The target is a DUF309 domain-containing protein from a Marinimicrobia bacterium.

Target sequence, possibly a single domain: MLTNEEKVNHLFEAGRRLFNSGEYFDAHEEWEEMWSEFNLPDRLFVQGLIQVTVSLYHLLTGNLKGSRNLMGRAIDKLTRRGPNGGRWNPSQRGINSTTFIEEIERCAKEINRIDNPADFNWNLVPRLQSAEKNREEEQL

Starting minibinder: MREERRRRRLIRFAERLLEELREVLKKISYSGSKEDVEELKKIIEKLEKLFEEFKKTGDKEIRKELVAIAYEYSPD

Every structure and binding outcome here comes from computational prediction, not measurement.

## Variant 1: Y71V

With the starting binder as the reference, what's the verdict on Y71V?

Prediction: Unfavourable, with much weaker binding. Y71, on the binder's third helix, rests against target H28, I50, V54 and L70, hydrogen-bonds to E32 and makes a backbone hydrogen bond with R73. With valine, the model finds no reliable binding position. The short side chain probably cannot fill the space that suits a tyrosine.

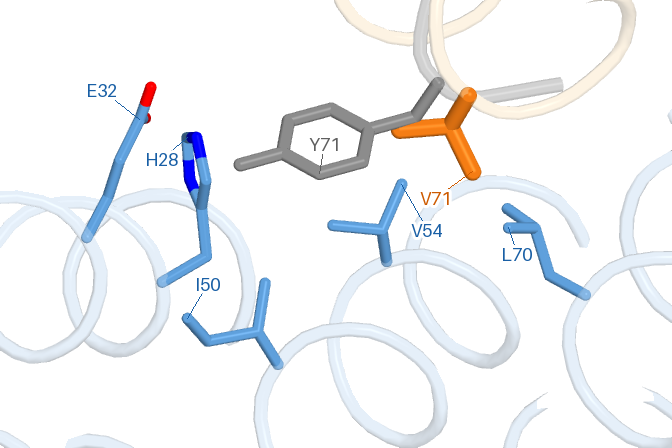
Y71V overlaid on the reference pose near target H28, E32, I50, V54 and L70, with the old side chain gray, the new one orange and target residues blue. Here and below, any dashes link polar atoms that lie close in one sampled model; only those that persist from model to model count as bonds in the text.

## Variant 2: R6K, R63F, E72Q

Do R6K, R63F and E72Q together improve or spoil binding?

Prediction: They spoil it badly. On helix 1, K6 trades arginine's salt bridges with target E30 and E33 for one with E29. On helix 3, F63 gives up a bridge to E29 and leans on target F25, while Q72 loses a backbone hydrogen bond with target R73. Binder A68 also leaves target Y57. Reduced charge pairing is a plausible cause, though no substitution is isolated.

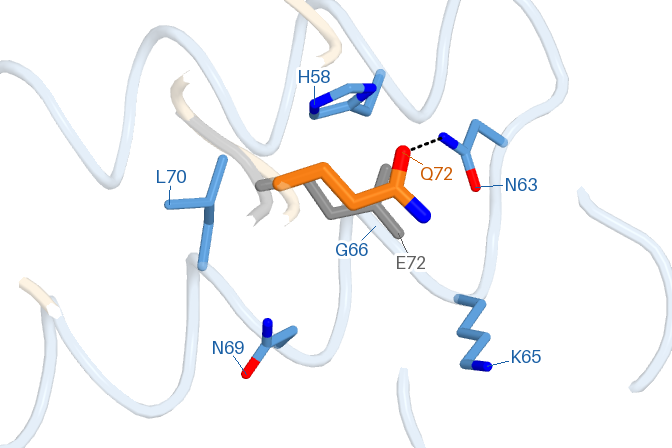
E72Q beside target H58, N63, G66 and L70.

## Variant 3: Y71K, D76W

Is Y71K with D76W worth making?

Prediction: Probably not; binding should fall. K71 forms a salt bridge with target E32 and still meets H28 and V54, but loses I50 and L70. At the binder's tail, D76 bridges to target R73 and K77 and hydrogen-bonds to Q51; tryptophan manages only a backbone hydrogen bond with R73. The new charge pair apparently cannot offset these losses.

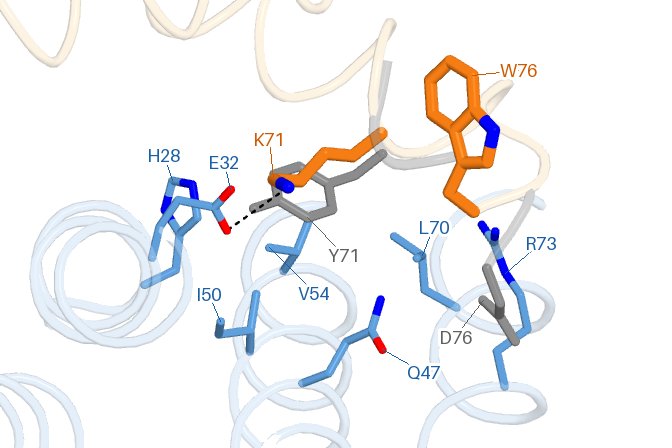
Y71K and D76W among target H28, E32, I50, V54, L70 and R73.

## Variant 4: R2F, E39M, I69V

Might the variant with R2F, E39M and I69V bind more poorly?

Prediction: Yes, poorer binding is expected. R2, on helix 1, pairs with target E30 and E33, and E39, on helix 2, with target K65. Neither uncharged replacement holds a lasting contact, which likely explains the decline. Position 69 only grazes target H58 either way, and new packing of binder R5 against target E37 does not rescue the variant.

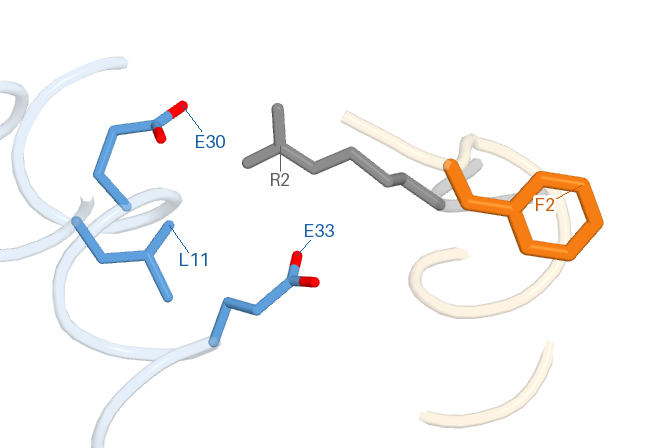
R2F near target L11, E30 and E33.

## Variant 5: R63W

How does R63W fare alone?

Prediction: Unfavourably, with weaker binding. Arginine forms a salt bridge with target E29, whereas tryptophan hardly reaches that residue. With nothing else changed, this suggests that a positive charge serves the position better than aromatic bulk.

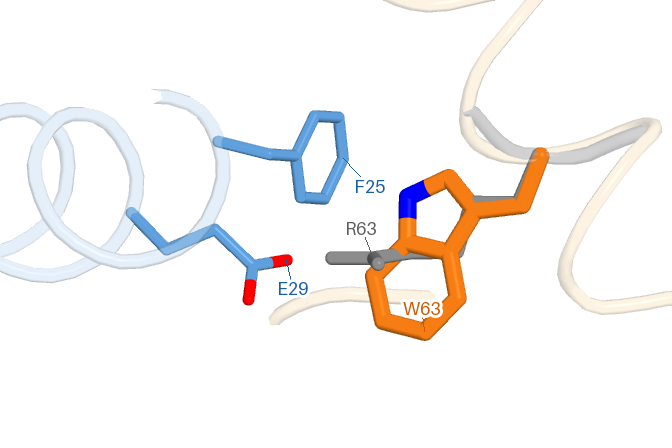
R63W beside target F25 and E29.

## Variant 6: R2K, E72W, S74E

Does combining R2K, E72W and S74E help or harm binding?

Prediction: It does great harm, and no dependable complex emerges. In the reference, R2 bridges to target E30 and E33, E72 hydrogen-bonds to target N63 and lies against G66, and both E72 and S74 make backbone hydrogen bonds with target R73. Tryptophan may crowd that close approach, but any of the three could be responsible.

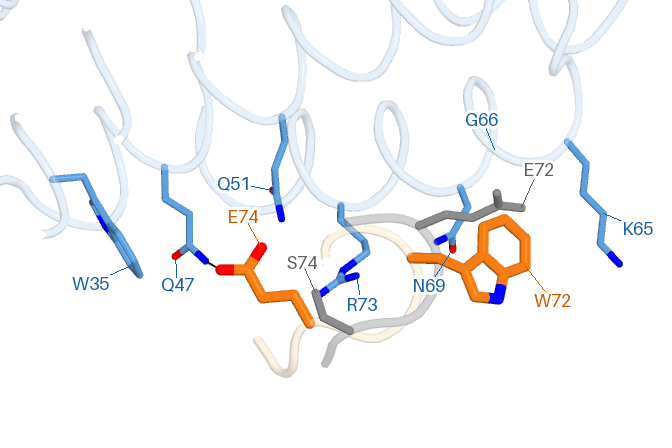
E72W and S74E near target Q47, Q51, G66, N69 and R73.

## Variant 7: R63D, K64F

Would R63D with K64F pay off?

Prediction: Probably not; binding should drop steeply, and the binder's placement becomes uncertain. D63 puts a negative charge where arginine paired with target E29, so repulsion is plausible. Binder K64 lies against target F25, and whether phenylalanine could serve there is obscured by the accompanying charge reversal.

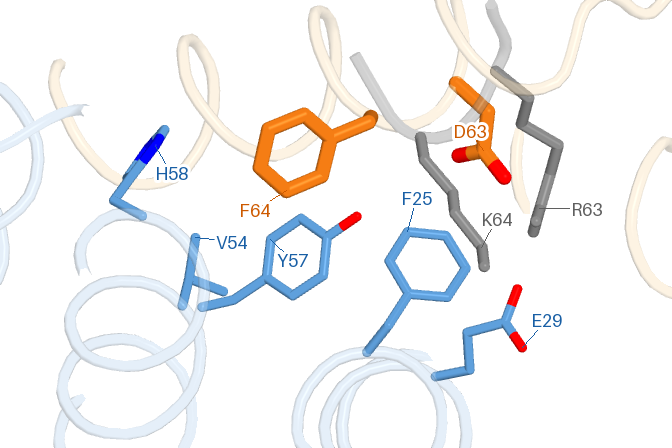
R63D and K64F near target F25, E29 and Y57.

## Variant 8: K56R, E72Q

Should K56R with E72Q be expected to weaken binding?

Prediction: No; it should bind better, and this variant becomes the reference. Position 56, on helix 2, has no persistent target contact before or after. Q72, similar in shape to glutamate but neutral, retains the contacts with target N63, G66 and R73. The contacts leave the gain unexplained, but E72Q by itself now seems an unlikely cause of the decline in variant 2.

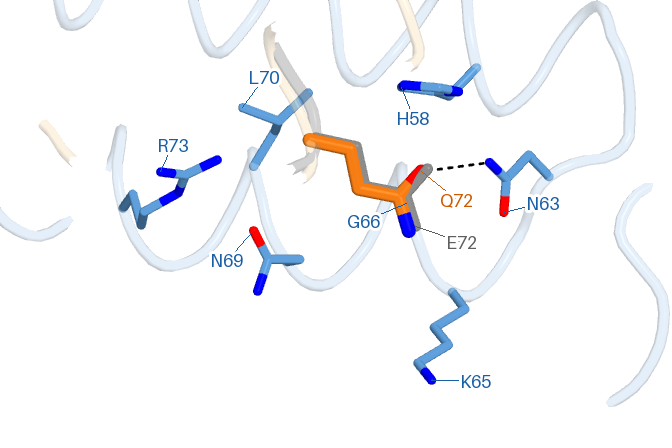
E72Q with target N63, G66 and R73 nearby.

## Variant 9: S74D, P75W, D76Y

What's the verdict on S74D, P75W and D76Y in the binder's tail?

Prediction: Strongly unfavourable for binding, with no trustworthy docked structure. In the reference, S74 makes a backbone hydrogen bond with target R73, P75 brushes it, and D76 engages target Q51, R73 and K77. Two large aromatics may fit this polar, basic patch poorly, and an aspartate at 74 apparently does not compensate.

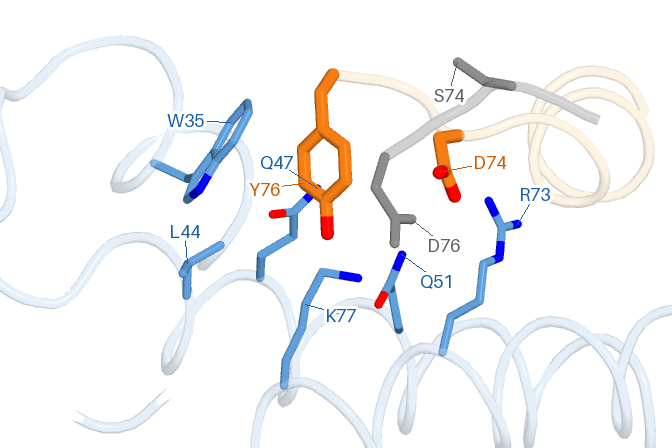
S74D and D76Y overlaid on the reference pose near target Q51, R73 and K77.

## Variant 10: Y73F

Does the binder substitution Y73F tend to improve or spoil binding?

Prediction: It spoils it severely. Neither side chain at this helix 3 position keeps a contact with the target, yet binder A68 loses its packing against target Y57. The hydroxyl may help position the helix, although the contacts do not establish why the loss is so large.

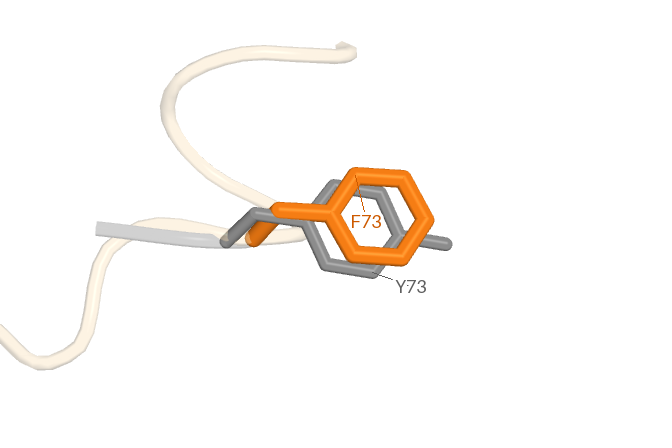
Y73F, with no target residue close enough to draw.

## Variant 11: R2D, Y71F

Are R2D and Y71F worth trying together?

Prediction: Probably not; binding should fall sharply, and the model cannot place the binder with confidence. D2 brings a negative charge to the position that paired with target E30 and E33. F71 keeps the ring but lacks the hydroxyl for hydrogen bonding to target E32. Repulsion is a reasonable suspect, so the hydroxyl's own value stays unresolved.

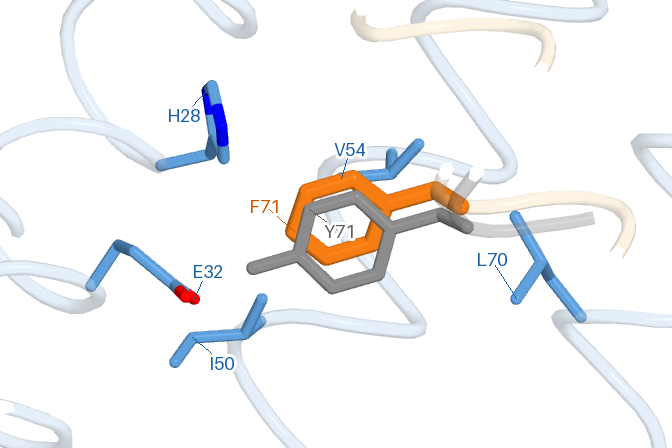
Y71F among target H28, E32, I50, V54 and L70.

## Variant 12: R9Q, R63A

Might R9Q with R63A bind more poorly?

Prediction: Yes, far poorer binding is expected. R9, on helix 1, lies against target S36 and bridges to E37; glutamine offers just a hydrogen bond to E37. A63 no longer reaches target E29. Binder V67 picks up contact with target H28, but losing two charge pairs probably matters more.

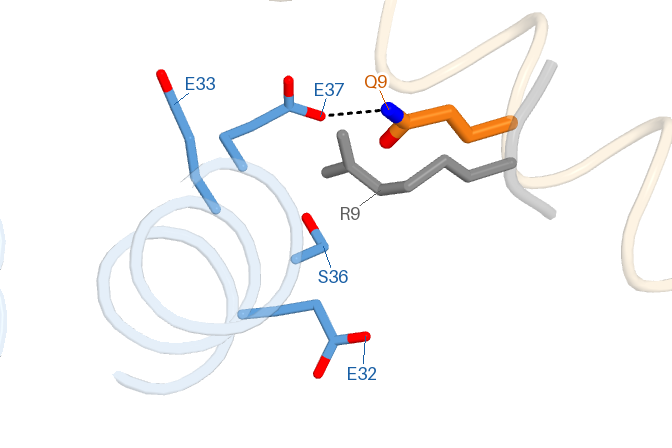
R9Q near target E33, S36 and E37.

## Variant 13: R12A, K49R, R63Y

How do R12A, K49R and R63Y fare as a set?

Prediction: Unfavourably, with weaker binding. Positions 12 and 49, on helices 1 and 2, have no sustained target contact in either form. Y63 rests on target F25 and hydrogen-bonds to E29 in place of the salt bridge. The result fits a preference for arginine here, though the other substitutions could act indirectly.

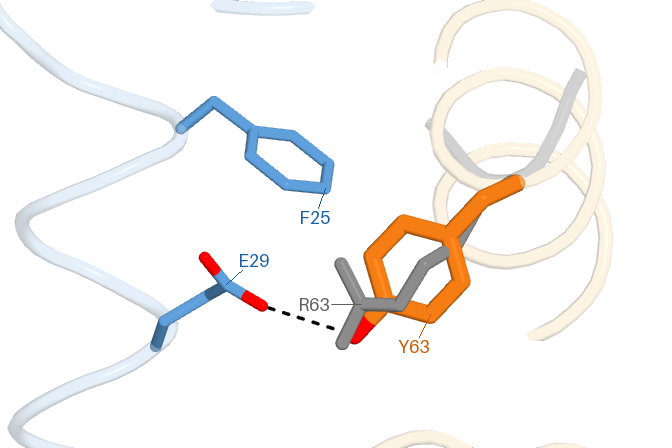
R63Y beside target F25 and E29.

## Variant 14: V67T

Does V67T strengthen or weaken binding?

Prediction: It strengthens it, and the variant becomes the reference. On helix 3, threonine sits against target F25 just as valine does. It preserves the small, branched shape while adding a hydroxyl, which may suit the polar surroundings. No new hydrogen bond to the target appears, so the reason remains uncertain.

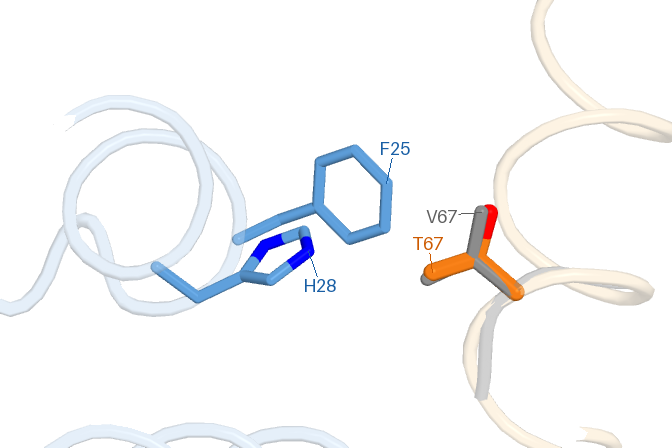
V67T beside target F25 and H28.

## Variant 15: R8K, S29T, I69L

Is it worth adding R8K, S29T and I69L to the binder?

Prediction: Probably, yes. A gain in binding is expected, and all three pass into the reference. Positions 8 and 29, on helix 1, make no regular target contact before or after. On helix 3, I69 skims target H58, and leucine skims N63 as well. Leucine's greater helix propensity could help, but these faint contacts explain little and the credit cannot be divided.

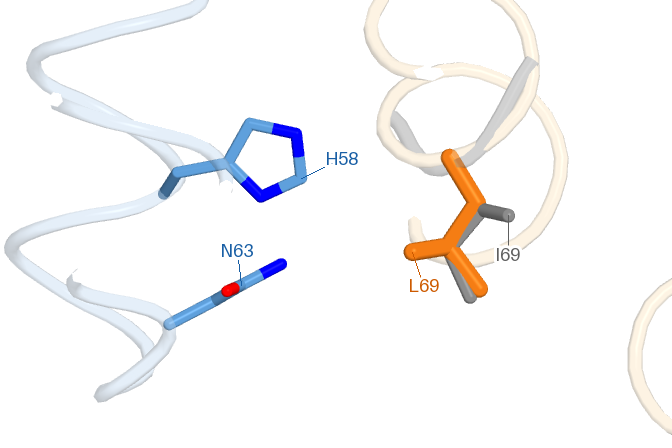
I69L near target H58 and N63.

## Variant 16: S74P

Could S74P be expected to reduce binding?

Prediction: Yes, drastically, and no convincing bound arrangement is found. S74, just beyond helix 3, makes a backbone hydrogen bond with target R73. Proline restricts the backbone and lacks an amide hydrogen, so it may distort the tail that carries D76 to its partners.

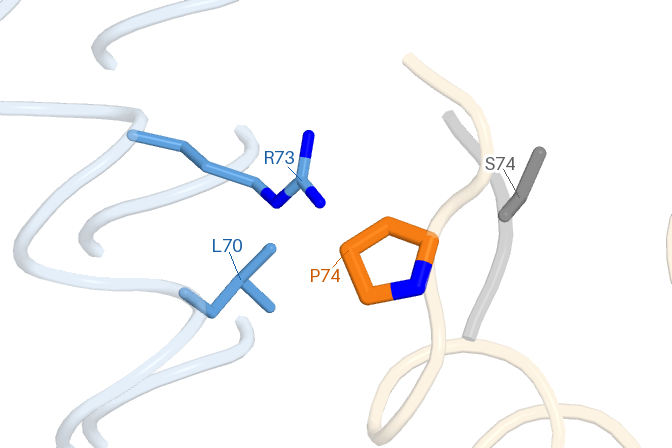
S74P near target L70 and R73.

## The resulting design

The best design is variant 15, which carries R8K, S29T, K56R, V67T, I69L and E72Q. It has a confidently modelled interface and is predicted to bind far better than the starting binder.

Final sequence: MREERRRKRLIRFAERLLEELREVLKKITYSGSKEDVEELKKIIEKLEKLFEEFKRTGDKEIRKELTALAYQYSPD

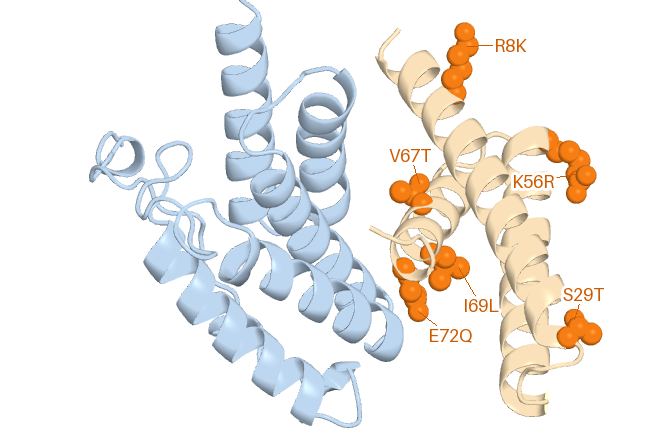
The final complex, with the target pale blue, the binder pale orange and side chains that differ from the start as orange spheres.

## What this target wants

The predictions favour positive side chains facing the target's acidic stretch of E29, E30, E33 and E37, supplied by binder R2, R5, R6, R9 and R63. Every variant replacing R63 fares worse, even those with aromatics that reach target F25. Binder acids complement the target's basic residues: E39 pairs with K65, and D76 with R73 and K77.

On helix 3, the predictions favour tyrosine at 71, against target H28, I50, V54 and L70. Its ring may matter more than its hydrogen bond to target E32, which is absent from the final model. Binder K64 and the small side chains of T67 and A68 cover target F25, Y57 and H58, with threonine preferred to valine at 67. A polar residue at 72, here glutamine, meets target N63.

The predicted gains all come from modest substitutions that preserve this arrangement. The models argue against removing or reversing paired charges, shrinking Y71, loading the tail with aromatics or putting proline at 74. They also favour keeping binder Y73, even though it holds no steady contact with the target.